# Substitutions in a minibinder against a cyanobacterial SH3 domain-containing protein

The target is an SH3 domain-containing protein from Cyanophyceae.

Target sequence: MSRTSILRLLILTGLGISVFSNQARADIYDATVICTVRGLQQGQLALRPQPNGRPFAGLNNGNVVQAFAGTLDENNLVWDEVKVIKGPNSQVTGRVGYVNSKYLSCKWYDEQGNLIKEDP

Starting binder sequence: QRDRGEPYLSREEAEMAALVLNGEIPDEVSTAEPLRELFERARRAGSLTESQAETFARIVEEVARRE

Structure prediction before any mutation:
Amino acid sequence: MSRTSILRLLILTGLGISVFSNQARADIYDATVICTVRGLQQGQLALRPQPNGRPFAGLNNGNVVQAFAGTLDENNLVWDEVKVIKGPNSQVTGRVGYVNSKYLSCKWYDEQGNLIKEDP
Amino acid sequence: QRDRGEPYLSREEAEMAALVLNGEIPDEVSTAEPLRELFERARRAGSLTESQAETFARIVEEVARRE
């Protein structure tokens, strides 16, 4: 709600630089983030109930997740909270957990489905 | 859609916070205001231990003094 108000103000008073800067940050924060698992050399990407927790499932290269939030562990390592969109089987699809962010390649989509950001 | 609700860190914010805690301040938060905002978001999200929060706060103060 407040982000929409900021957008409206920026459109009215300063459409150029301010709109792009604020809109990009706001859209990324509210974006739908879809990630593909990639870069595994052997084995699976562990899906865990919390950072560094005991894995309850695994994902393969090419599996697809929706990412919601990042967090840090005590060693300053980043973990992504994900929901499995396309897992290795139906038992894993739909599950929610944490994965090492290193193995995700992500794309950010706005409410209209436009791609607004992607990992290299 | 998330069960956890707000507040939270995005993947990008978590990565920037990790860099800051390791002494590498990304350009996106290299001035006091955006760096303080990142700190506040990370703290509200519960993503920082007490030690990490102390370190981050010290870095924010150092950057603010250099402006």

Nothing here is measured in an experiment: all structures and effects on binding are a model's predictions.

1. How should the L21→K variant rank against the starting design? Far below it in predicted binding. L21, on the binder's first helix, rests against the target's N76, whereas with lysine the model finds no convincing way to dock the binder. A charged side chain may be a poor replacement for leucine's compact, nonpolar surface.

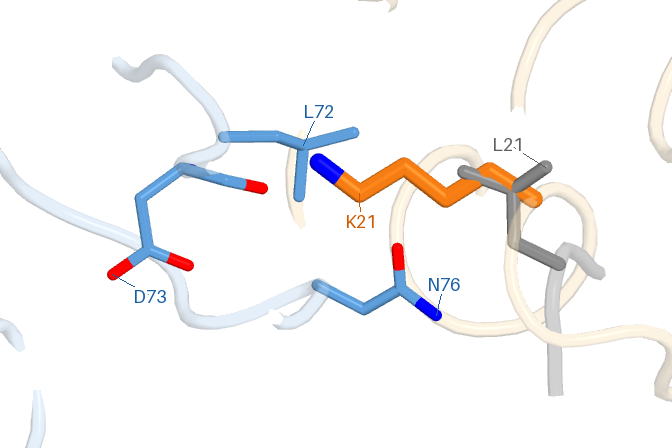
L21→K laid onto the earlier design's pose, with the old side chain gray, the new one orange and target residues L72, D73 and N76 blue. Dashes in these pictures mark polar contacts in a single prediction; only those that persist from model to model count as bonds in the text.

2. Should we expect Q52→S to boost binding? No, expect a steep decline. From the binder's third helix, Q52 hydrogen bonds to the target's N76 and to the backbone of its D73. The serine variant cannot be placed reliably. Serine is also polar, but is probably too short to reach the partners of glutamine's amide.

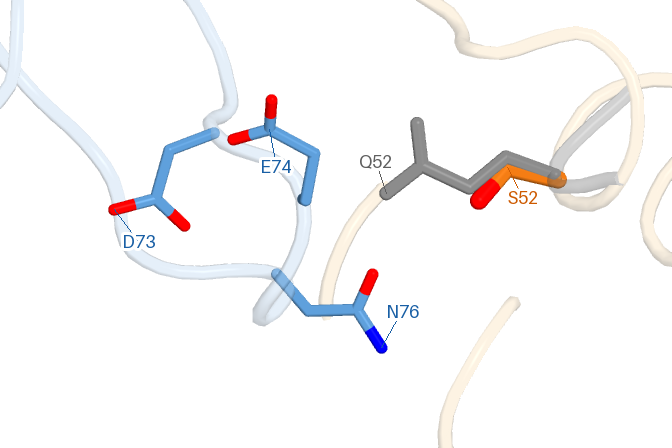
Q52→S laid onto the earlier design's pose, beside target residues D73, E74 and N76.

3. After A14→V, how well does this binder bind? Less well than before, the model predicts. A14, on the first helix, nestles against the target's G70, T71 and V78, and with valine the docking becomes uncertain. The likely reason is that this close fit leaves no room for two more methyl groups.

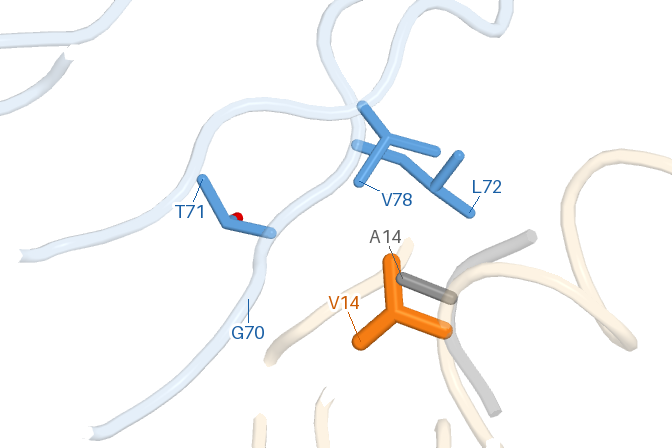
A14→V with target residues G70, T71, L72 and V78.

4. Where should the S10→T variant rank against the starting design? Above it in predicted binding. Serine, in the loop just before the first helix, only grazes the target's G70. Threonine settles against the target's Y29, plausibly through its added methyl group, although the binder's Q1 loses contact with the target's F68. This variant becomes the best design so far.

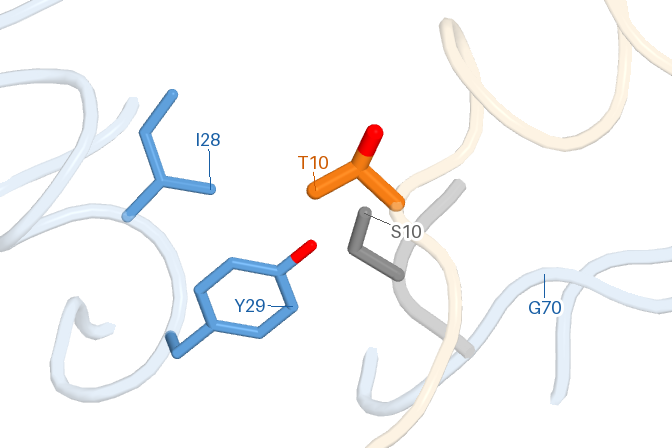
S10→T with target residues I28, Y29 and G70.

5. Is E15→N likely to strengthen binding? No, a decline is predicted, so E15 stays. This first-helix glutamate lies against the target's V78, while asparagine only brushes V78 and S101. With one less methylene group, asparagine probably offers too little nonpolar surface to the valine.

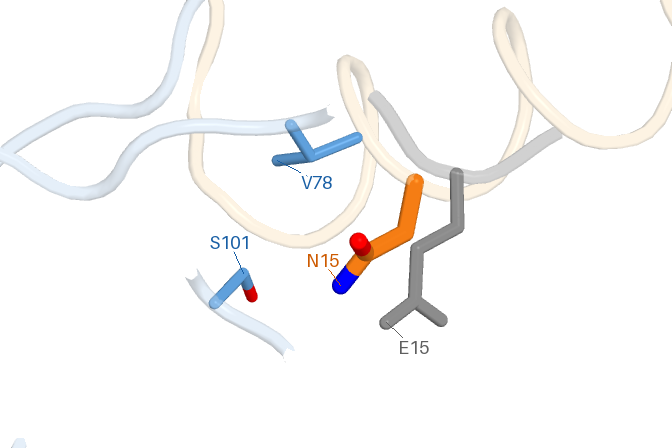
E15→N with target residues V78 and S101.

6. How well does the binder bind after V60→I? Better than before, by the prediction, and I60 is carried forward. Neither residue at this third-helix position keeps a contact with the target, so the contacts do not explain the gain. Isoleucine might improve the binder's own packing or helix stability.

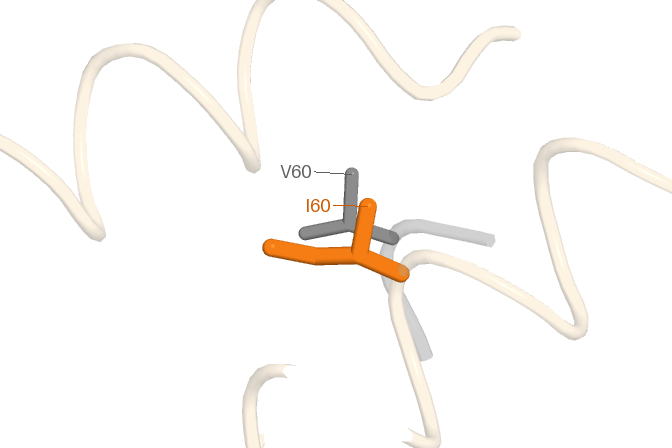
V60→I, with no target residue close enough to be drawn.

7. How should the A17→F variant rank against the best design so far? Far below it in modelled binding. A17, on the first helix, makes only glancing contact with the target's L72. A phenyl ring might seem a good partner for leucine, but the variant has no dependable bound arrangement, suggesting that the ring does not fit.

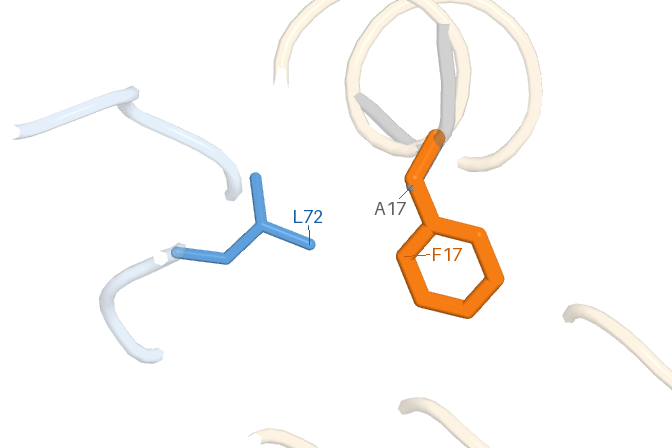
A17→F laid onto the earlier design's pose, beside target residue L72.

8. Should we expect a boost from A17→R? No, expect a large drop in binding. Alanine's light contact with the target's L72 again gives way to uncertain docking. Arginine and phenylalanine differ in chemistry but are both bulky, so size is the likeliest shared problem, and A17 stays.

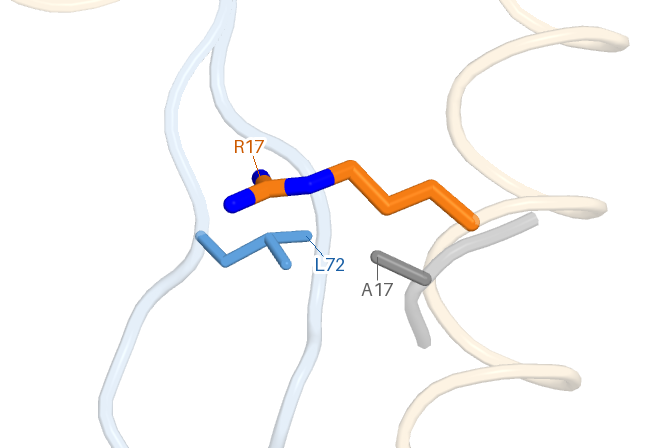
A17→R with target residue L72.

9. After T10→S, how well does this binder bind? Less well than before in the model, so T10 is kept. In the best design so far, threonine leans on the target's I28 and Y29, while serine only skims Y29 and G70. The binder's Y8 also loses its hydrogen bond to the Y29 backbone. A salt bridge gained between the binder's R11 and the target's D80 apparently does not compensate.

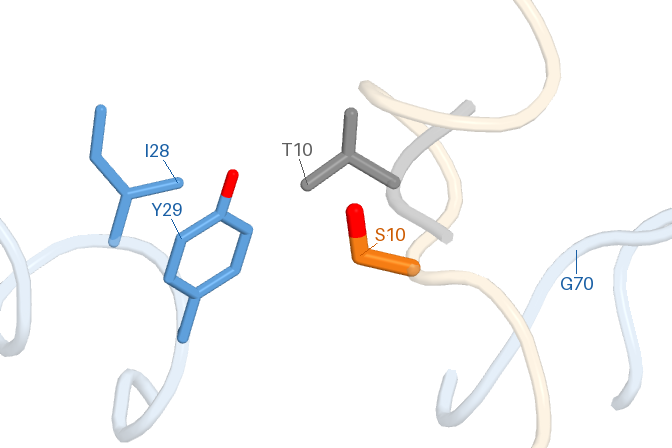
T10→S with target residues I28, Y29 and G70.

10. Where does the S47→L variant rank against the best design so far? Below it in predicted binding. S47, in the loop between the second and third helices, lightly touches the target's G70, T71 and L72. Leucine presses against T71, but the binder's R41 loses its hydrogen bond to the target's Y29. Extra bulk here may disturb the fit elsewhere, and leucine is not kept.

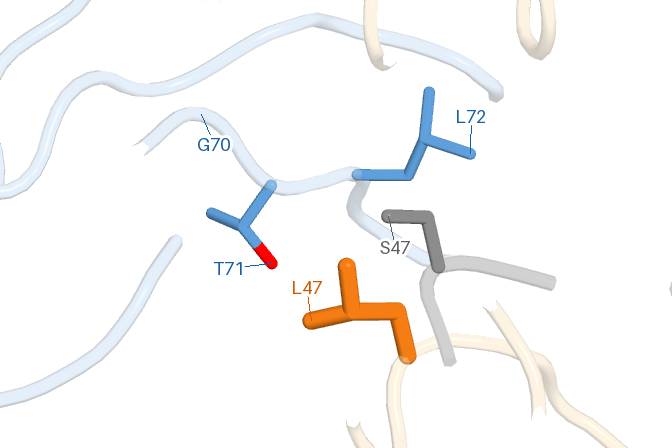
S47→L with target residues G70, T71 and L72.

11. Should R41→K be expected to improve binding? No, a decline is predicted. R41, on the second helix, rests against the target's Y29 and hydrogen bonds to it, despite the like charge of the target's R25 nearby. Lysine holds no lasting contact, and the bond from the binder's Y8 to the Y29 backbone disappears too. Since both side chains are positive, arginine's flat, longer-reaching guanidinium group seems to be what matters.

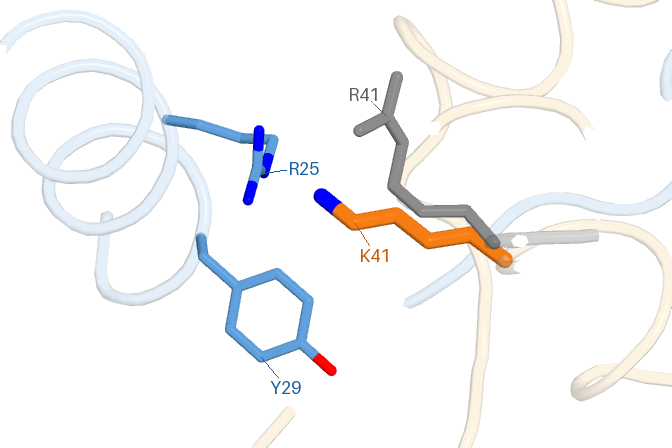
R41→K with target residues R25 and Y29.

12. How well does the binder bind with T10→V? About as well as before, by the prediction, so T10 remains. Valine has threonine's branched shape and meets the same target residues, I28 and Y29, suggesting that shape counts for more than the hydroxyl. Elsewhere, the binder's R11 gains a salt bridge to the target's D80, and its E12 and E13 gain contact with the target's I28 and R25 respectively. Its Y8 and R41, however, lose their hydrogen bonds to Y29.

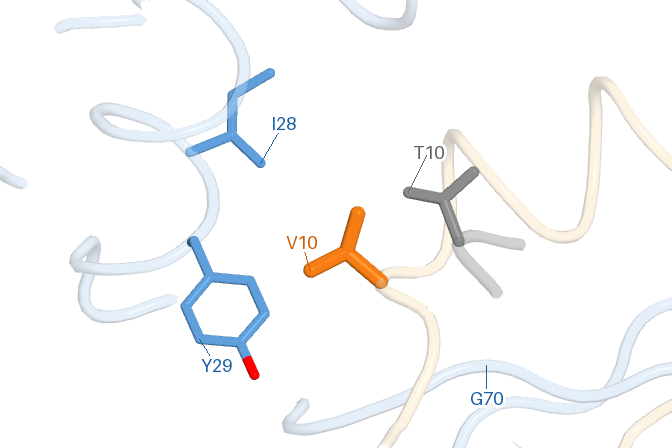
T10→V with target residues I28, Y29 and G70.

13. How should the R11→T variant rank against the best design so far? Below it in computed binding. From the first helix, R11 lies along the target's D80 and S101, hydrogen bonds to the L104 backbone and forms a salt bridge with D119. Threonine touches D80 and hydrogen bonds to it, but the binder shifts and its R41 loses the bond to the target's Y29. This acidic patch appears to favor a long, positive side chain.

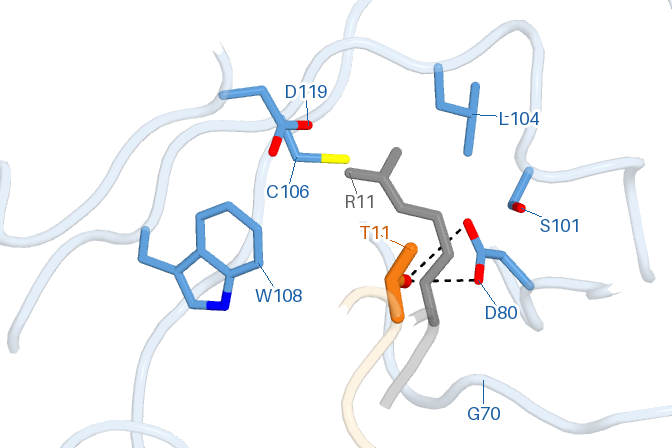
R11→T with target residues including D80, S101, L104 and D119.

14. Should we expect S47→A to boost binding? Yes, a boost is predicted, and A47 is carried forward. Like serine, alanine only brushes the target's T71 and L72, while the binder's E13 gains contact with the target's Y29. The local contacts do not readily explain the gain. Together with the leucine variant, it suggests that this position suits a small side chain and needs no hydroxyl.

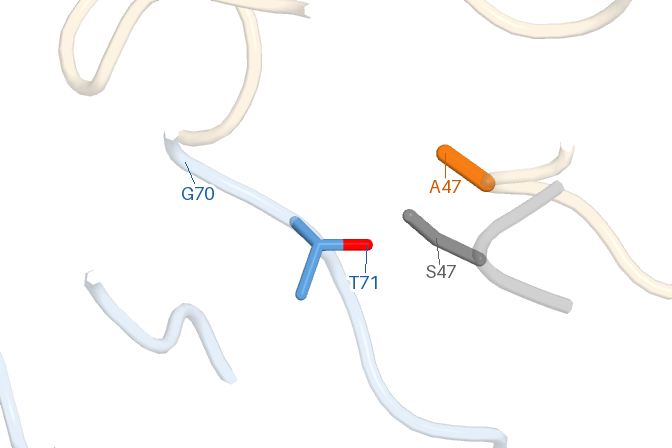
S47→A with target residues G70 and T71.

15. After E15→L, how well does this binder bind? About as well as before in the model, so E15 stays. Leucine preserves the contact with the target's V78 that asparagine weakened, implying that nonpolar reach matters more than charge. The binder's R11 trades contact with the target's S101 for C106, W108 and a salt bridge to D80. Meanwhile, the binder's Y8 loses its bond to the target's Y29 backbone, and its E12 loses a salt bridge to the target's K117.

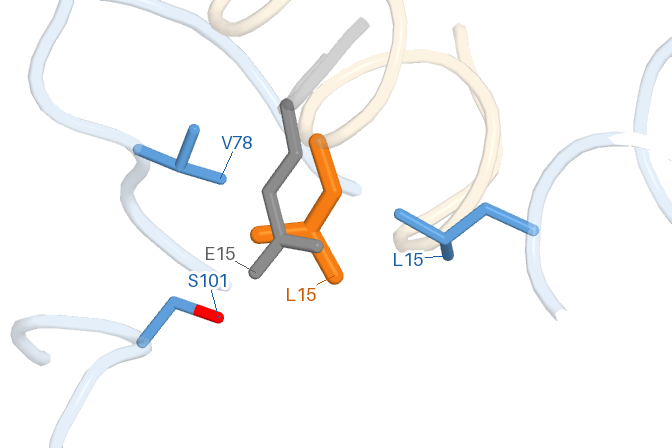
The binder's E15→L with the target's own L15, V78 and S101.

16. Where should the E37→L variant rank against the best design so far? Below it in predicted binding, so E37 is kept. Neither side chain at this second-helix position engages the target consistently, leaving the decline unexplained by contacts. An effect on the binder's fold or overall charge is possible.

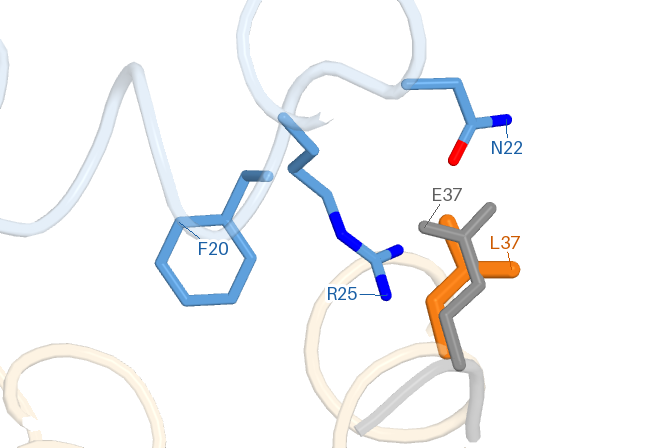
E37→L with target residues F20, N22 and R25.

17. With A47 in place, should we expect T10→S to improve binding? No, expect a decline, which leaves T10 in place. This time serine keeps threonine's contact with the target's Y29, but the binder's Y8 loses its bond to that residue's backbone, and its R11 loses contact with the target's S101. A branched side chain may help shape the loop as well as supplying contact surface.

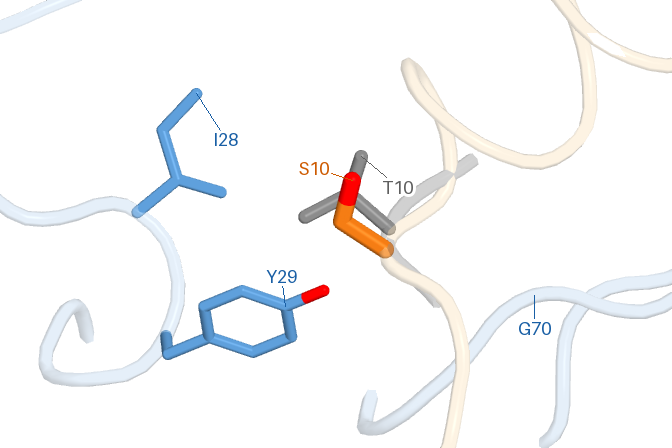
T10→S with target residues I28, Y29 and G70.

The best design overall carries S10→T, S47→A and V60→I. It ranks far above the starting design in predicted binding, and its interface is modelled with confidence.

Final binder sequence: QRDRGEPYLTREEAEMAALVLNGEIPDEVSTAEPLRELFERARRAGALTESQAETFARIIEEVARRE

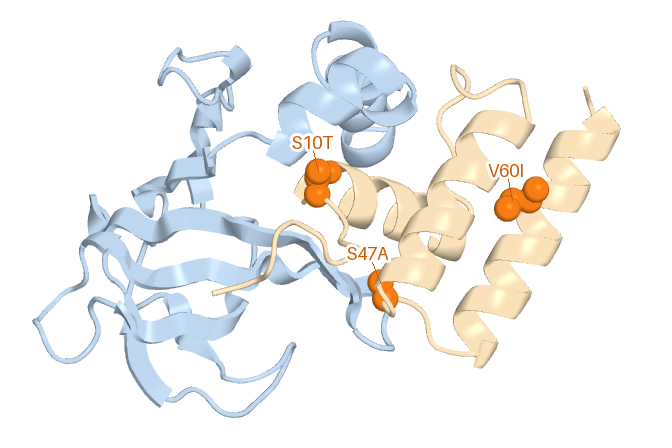
The whole final complex, with the target pale blue, the binder pale orange and the side chains that differ from the start as orange spheres.

What does this target want from a binder? Around the target's Y29, the predictions favor a small branched residue, threonine or valine, at binder position 10 and arginine at 41. The binder's Y8 and E13 also hydrogen bond to Y29 in the final model. At the target's acidic D80 and D119, they favor arginine at binder position 11. Around the target's N76, they favor leucine at 21 and glutamine at 52, while the target's V78 suits a side chain at 15 with enough nonpolar reach, either glutamate or leucine.

The final model also pairs the backbone of the binder's L9 with the target's G70, and forms salt bridges from the binder's R2, E12 and E13 to the target's E81, K117 and R25 respectively, though no variant tests these positions.

Along the target strand from G70 to L72, the predictions favor alanine at binder positions 14, 17 and 47, and argue against added bulk. They also argue against shortening the side chains at 11, 15 and 52, serine at 10, and lysine at 21 or 41. Even without steady target contacts, isoleucine is favored over valine at 60, and glutamate over leucine at 37.